User: The target is a peptidase A2 domain-containing protein from Candidatus Pacearchaeota.

Target sequence: MLVPLQVYDFAGGLRIMAHLFLKAQEPHIFGPIRAIVDTGSPATIIGNGDAERMRISKIQLKNLDTHKNPVAIGGGRMVTKVVKNAEIQIGADFKSQLMDLLVPFQSEEGSSCQPTILGVDFMEKNRLKLFFDPINKQSYFETIE

Starting binder sequence: MPGIERLLNEYKDRVARKLEEAGADPRAARAFFDYIILLLKQGEPETDILASFRMLLKMYEDKSPEAVELIKQAQDAAVAYVRARN

A model of the two together, with the target as the first chain:
Amino acid sequence: MLVPLQVYDFAGGLRIMAHLFLKAQEPHIFGPIRAIVDTGSPATIIGNGDAERMRISKIQLKNLDTHKNPVAIGGGRMVTKVVKNAEIQIGADFKSQLMDLLVPFQSEEGSSCQPTILGVDFMEKNRLKLFFDPINKQSYFETIE
Amino acid sequence: MPGIERLLNEYKDRVARKLEEAGADPRAARAFFDYIILLLKQGEPETDILASFRMLLKMYEDKSPEAVELIKQAQDAAVAYVRARN
């Protein structure tokens, strides 16, 4: 199965973009989001601007496990919480296995707004290969049969 | 911005009503319309607008022909707005 991705300029350069729909129960997460597909990130992380827009409940996040390592962003650090059992849908036809998301909880002053990242954990969990052709601006995931 | 936002909010409510009449859950449709309005406010490219509508259309393609038609009309209006602002 091929899962189409998009290739265009975003956040300072040419990126592989995924248009996602996220669902989680605790905290409640429900809605569309864009993510950079990033083989350089071991983790899938919701960007701080996206978390704010989606109105992810800080009260519910407070009681969740804190991810061991803060995420370094811009000139500061971002503390993240682990949201379990999230479903990530890409396009119309692909739904992920339930997996962990890192969601921002607290950022140091001076931290830049960061985009949402779809990391290697997503690709490994869902047994996906990534194709990327920057010349023809083509990208997709391929399921491993 | 005020004109297209008002128009898309009207489509959002009409789509939701048609989905409810057809026994479908309108929550994702409302979320997509709110997101599309945000992308338009931020000046995002036509590509992102179309990708969002494509997901919305696919999610509801077999739920209500009337809702699908309204979504397509909303898409046409949003694309016309994007092309005119450049």

Advisor: All structures and effects here come from computer predictions, with nothing measured in a lab.

User: The binder's Tyr35, in helix 2, rests against the target's Pro32 and Arg53 and hydrogen-bonds to its Arg34. Assess whether Y35F damages predicted binding.

Advisor: It does; predicted binding suffers, and the model finds no reliable placement for the mutant. Phenylalanine keeps the ring but lacks the hydroxyl, so this design may depend on a polar contact there.

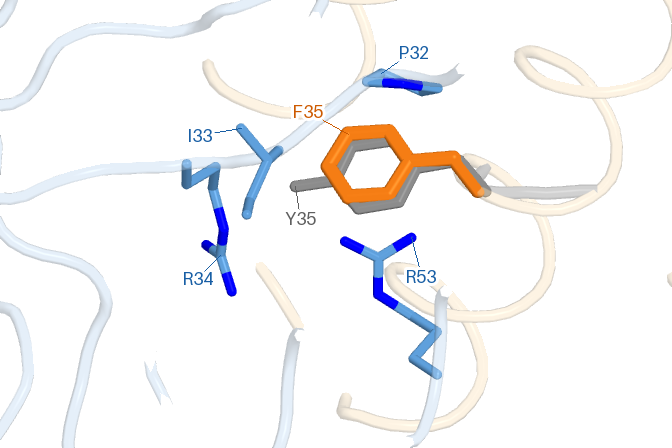
Y35F beside the target's Pro32, Ile33, Arg34 and Arg53, with the old side chain gray, the new one orange and target residues blue. The close-ups each come from a single predicted structure, whose polar contacts are dashed; the discussion ignores those that don't recur across predictions.

User: Ala28, also in helix 2, sits against the target's Phe21. Would A28L likely compromise the binder's hold?

Advisor: Yes, likely compromising it severely. No convincing bound arrangement emerges. The helix probably lies so close to the target here that leucine has no room.

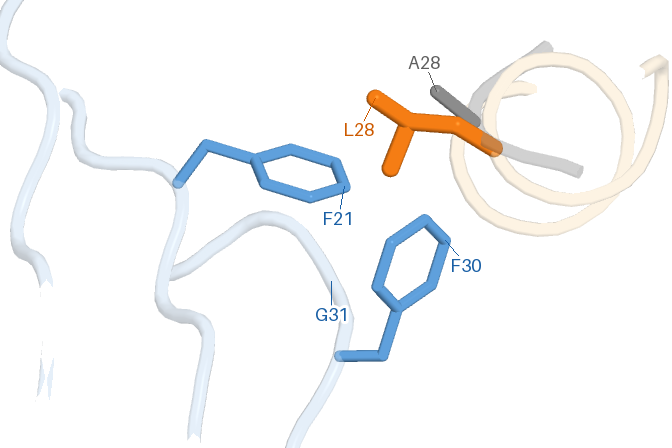
A28L overlaid on the earlier pose, with the target's Phe21, Phe30 and Gly31.

User: The binder's Ala31 only grazes the target's Gly31 and Pro32. Suppose A31L were present. Would this become a poorer binder?

Advisor: Yes, a poorer one is predicted. Leu31 reaches the target's Phe30, but the binder shifts, and both Tyr35's hydrogen bond and Asp48's packing with the target's Arg34 disappear. The added bulk seems to displace the helix.

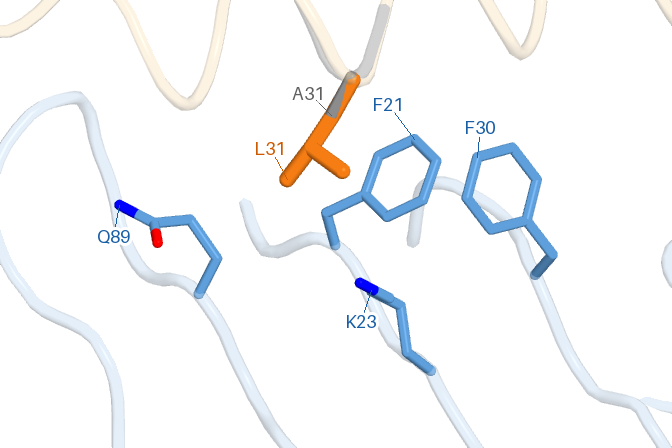
A31L with the old binder overlaid on the new pose, near the target's Phe21 and Phe30.

User: Phe32, in helix 2, lies against the target's Phe21 and Pro32. What does F32R do to affinity?

Advisor: It lowers predicted affinity sharply, leaving no dependable model of the complex. Burying a charge against these nonpolar rings is probably too costly.

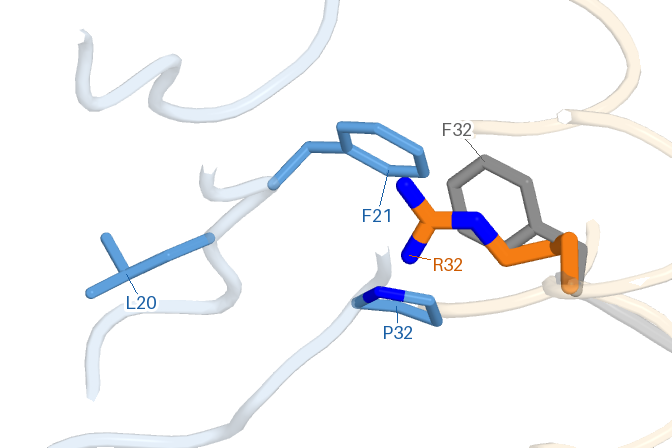
F32R overlaid on the earlier pose, with the target's Leu20, Phe21 and Pro32.

User: What happens to binding in the F32M mutant, at that same Phe21 and Pro32 patch?

Advisor: It likely stays put. Met32 touches both target residues, suggesting that a sizeable hydrophobic side chain is enough, even without an aromatic ring.

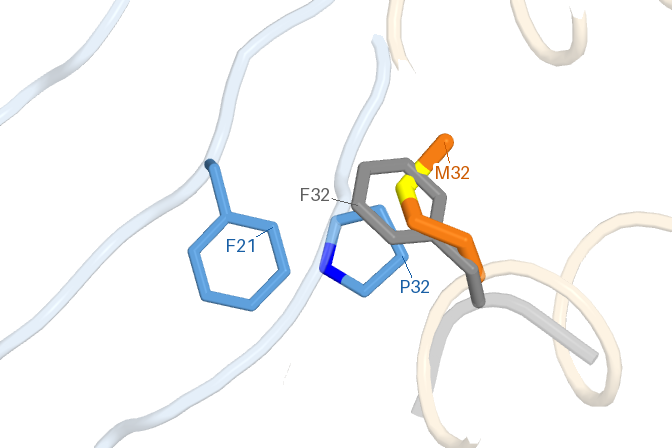
F32M with the target's Phe21 and Pro32.

User: Lys58, in helix 3, leans on Ala92 in a target loop. Assess whether K58L damages binding.

Advisor: It doesn't; predicted binding is stable. Leu58 only brushes Ala92, so neither that contact nor the lysine's charge appears to contribute much.

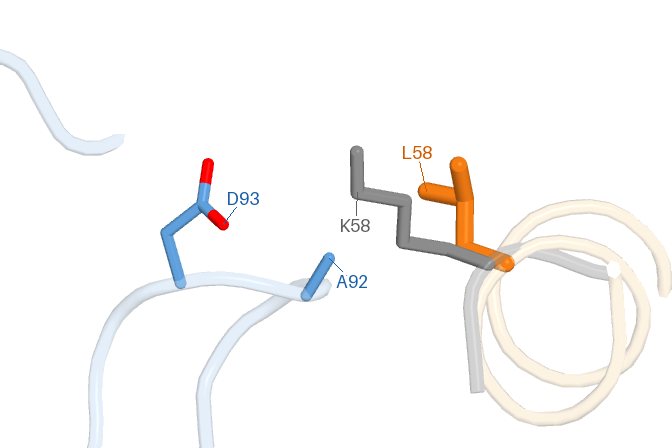
K58L with the target's Ala92 and Asp93.

User: Back to the binder's Phe32, against the target's Phe21 and Pro32. Would F32W likely compromise the hold?

Advisor: Unlikely; the hold probably stays the same. Trp32 keeps both contacts, and the binder's Tyr35 now also presses against the target's Arg34. The patch seems to accept hydrophobic side chains of varied shape without rewarding extra size.

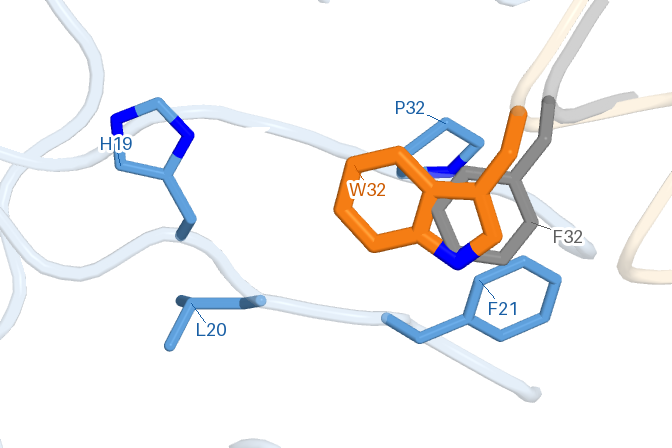
F32W with the target's His19, Leu20, Phe21 and Pro32.

User: Thr47, in helix 3, has no consistent contact with the target. Suppose T47S were present. Would the binder be poorer?

Advisor: No, it is predicted to be about as good as before. Ser47 also stays clear, so the lost methyl group probably matters little. The binder's Glu44 gains packing against the target's Arg34, with no evident benefit. The starting sequence remains the best design so far.

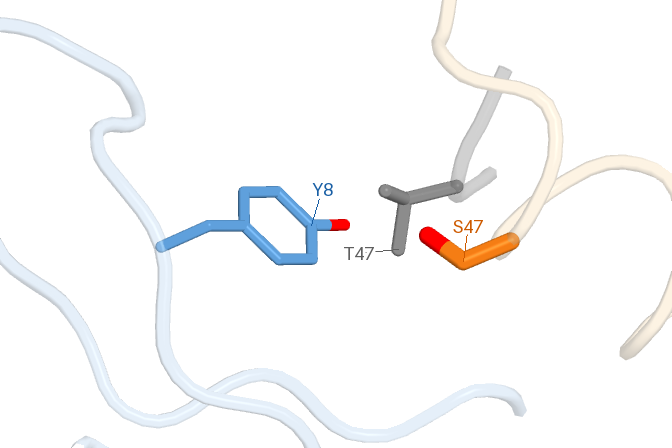
T47S with the target's Tyr8.

User: Ala51, in helix 3, touches His19 on a target strand. What does A51I do to affinity?

Advisor: It raises predicted affinity greatly. Ile51 keeps His19 and extends to the target's Gln6, while the binder's Glu44 picks up packing against the target's Arg34. The larger nonpolar side chain probably fills space that alanine leaves empty. This mutant becomes the best design so far, and A51I carries forward.

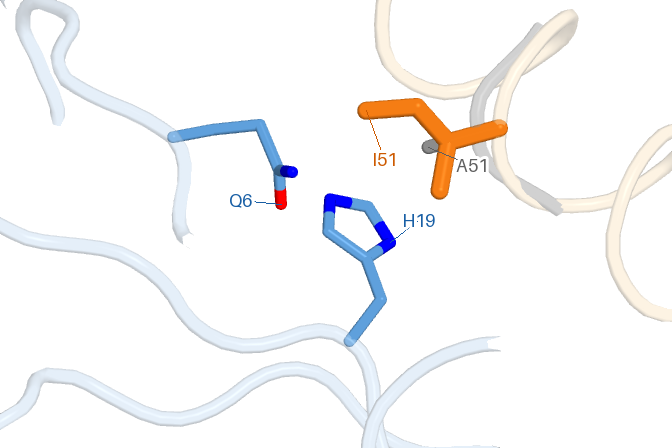
A51I with the target's Gln6 and His19.

User: With Ile51 now against the target's Gln6 and His19, what happens to binding in the I51S mutant?

Advisor: It likely goes down a long way. Ser51 still meets His19 but no longer reaches Gln6. Both serine and alanine fall well short of isoleucine, which suggests that this position needs nonpolar bulk. Ile51 stays.

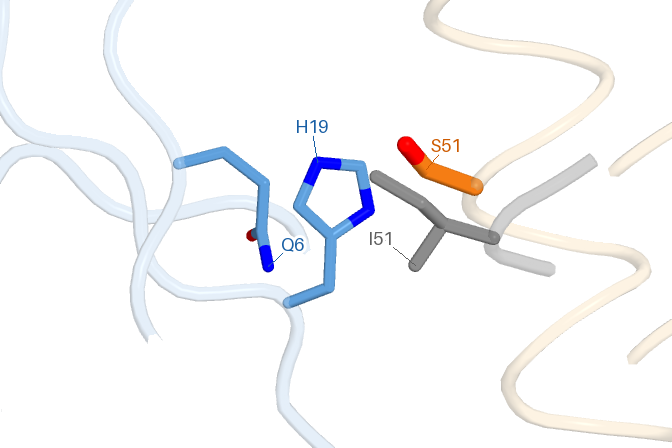
I51S with the target's Gln6 and His19.

User: Asp48, in helix 3, lies against the target's Tyr8, His19 and Arg34, hydrogen-bonding to Tyr8 and forming a salt bridge with Arg34. Assess whether D48E damages binding.

Advisor: It doesn't; computed binding is stable. Glu48 keeps the salt bridge and both Tyr8 interactions, and hydrogen-bonds to His19. It packs less against His19 and Arg34, and the binder's Glu44 and Met55 lose packing on the target's Arg34 and Leu20, respectively. Either acid apparently serves this polar cluster.

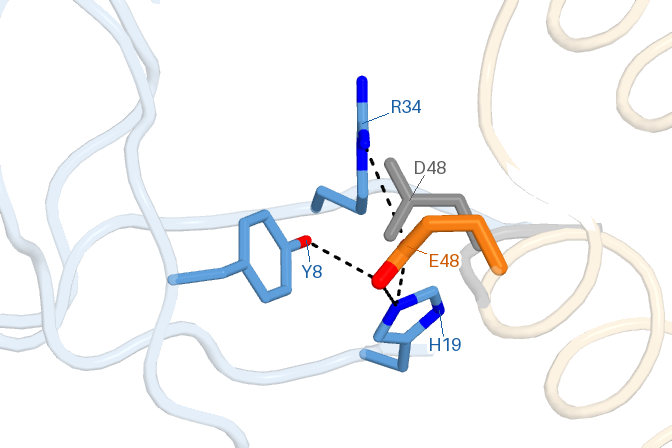
D48E with the target's Tyr8, His19 and Arg34.

User: Leu38, in helix 2, rests on Arg53 in a target helix. Would L38N likely compromise the hold?

Advisor: Unlikely; the hold probably stays the same. Asn38 still meets Arg53. This contact may be exposed enough to water that polar and nonpolar side chains do equally well.

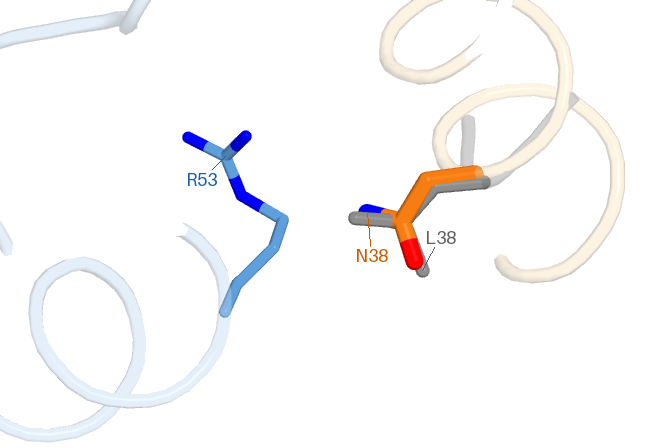
L38N with the target's Arg53.

User: Glu44, in the loop between helices 2 and 3, lies against the target's Arg34 and forms a salt bridge with it. Suppose E44A were present. Would the binder be poorer?

Advisor: No, a better one is predicted. Ala44 hardly reaches Arg34, but the binder's Leu39 now packs against that arginine and its Gln42 hydrogen-bonds to it. The binder's Tyr35 leaves the target's Arg53 and gains a hydrogen bond to His19. Removing the glutamate may let Arg34 settle among partners that outweigh the lost salt bridge. The best design so far now carries A51I+E44A.

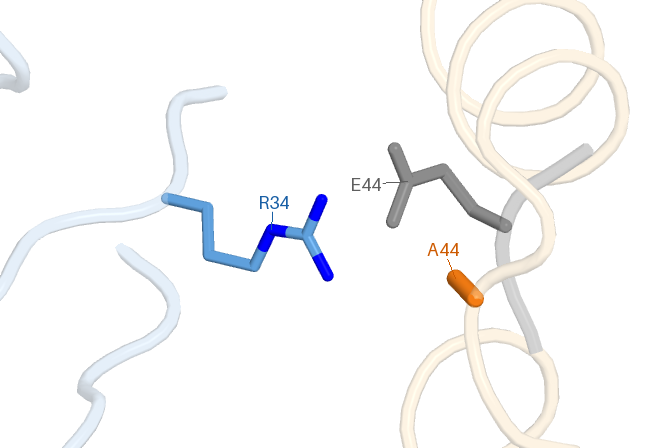
E44A with the target's Arg34.

User: Met59, in helix 3, touches the target's Phe21. What does M59F do to affinity?

Advisor: Nothing meaningful; predicted affinity holds steady. Phe59 meets the same residue, and its ring seems to offer no more than methionine's flexible hydrophobic chain.

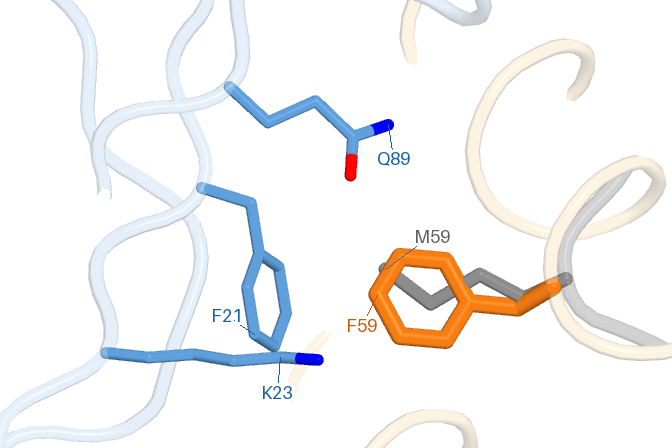
M59F with the target's Phe21, Lys23 and Gln89.

User: Leu39, in helix 2, now sits against the target's Arg34. What happens to binding in the L39W mutant?

Advisor: It likely drops steeply, and the model cannot place the binder with confidence. Tryptophan probably crowds Arg34 and disturbs the polar contacts around it.

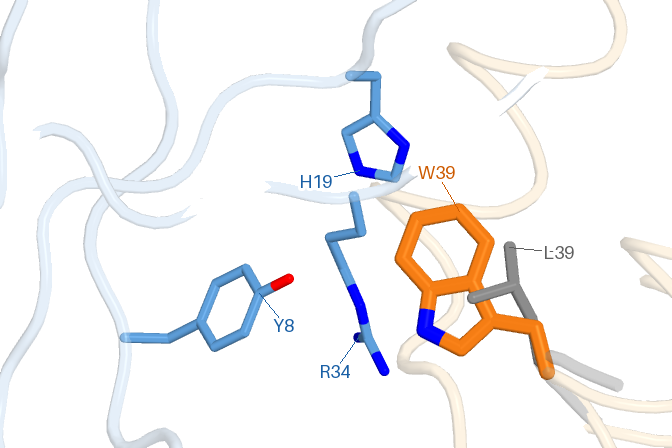
L39W overlaid on the earlier pose, with the target's Tyr8, His19 and Arg34.

User: In the best design so far, Tyr35 lies against the target's Pro32 and Ile33 and hydrogen-bonds to His19 and the backbone of Arg34. Assess whether Y35F damages binding in this setting.

Advisor: It doesn't; predicted binding is stable. Phe35 loses the hydrogen bonds but packs against the target's Pro32, Ile33, Arg34 and Arg53, while the binder's Met55 slips off the target's Leu20. The same swap hurts the starting design, so the interface with A51I+E44A may have enough other support to spare the hydroxyl. Neither swap alone can be credited with that tolerance. With no gain, Tyr35 stays.

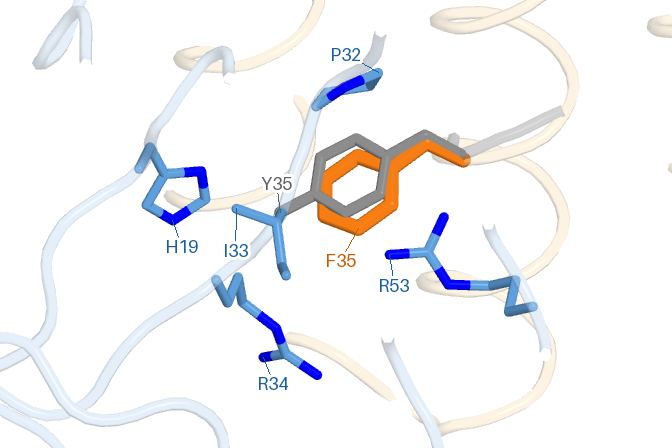
Y35F with the target's His19, Pro32, Ile33, Arg34 and Arg53.

User: Which design comes out best overall?

Advisor: The one with A51I+E44A, which is predicted to bind far better than the starting design and has a confidently modelled interface.

Its sequence: MPGIERLLNEYKDRVARKLEEAGADPRAARAFFDYIILLLKQGAPETDILISFRMLLKMYEDKSPEAVELIKQAQDAAVAYVRARN

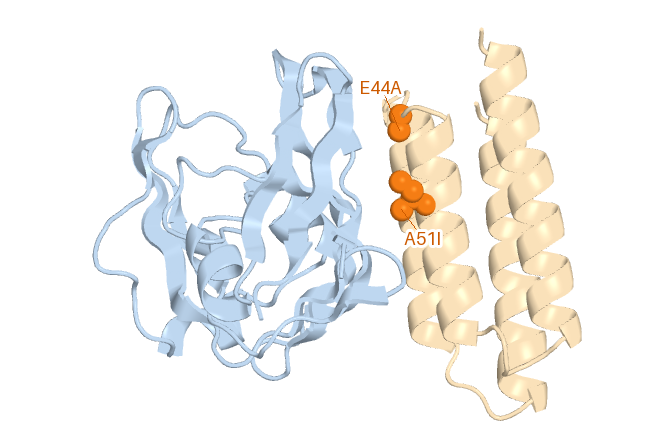
The whole final complex, with the target pale blue, the binder pale orange and the side chains changed by A51I+E44A as orange spheres.

User: What does this target want from a binder?

Advisor: The predictions favor helices 2 and 3 lying across the target's strands, covering a hydrophobic patch and an adjacent polar cluster.

At the patch around the target's Phe21, Phe30 and Pro32, they favor a sizeable hydrophobic residue at binder position 32, where phenylalanine, methionine and tryptophan all serve. Alanine is preferred to leucine at 28 and 31. The binder's Arg27, Met55 and Met59 add nearby contacts, though Arg27 and Met55 are untested.

Over the target's Gln6 and His19, they favor nonpolar bulk at position 51, where isoleucine gives the largest gain. At the cluster of Tyr8, His19 and Arg34, either acid works at binder position 48, with Leu39 and Gln42 beside the arginine and alanine preferred to glutamate at 44. Tyrosine is the safer choice at 35, since phenylalanine matches it only in the improved design. Positions 38, 47, 58 and 59 each tolerate the one swap tried.

The predictions argue against a charge such as arginine at 32, added bulk at 28, 31 or 39, and a small side chain at 51. They also caution against keeping a salt bridge for its own sake, since the binder fares better without the one from Glu44.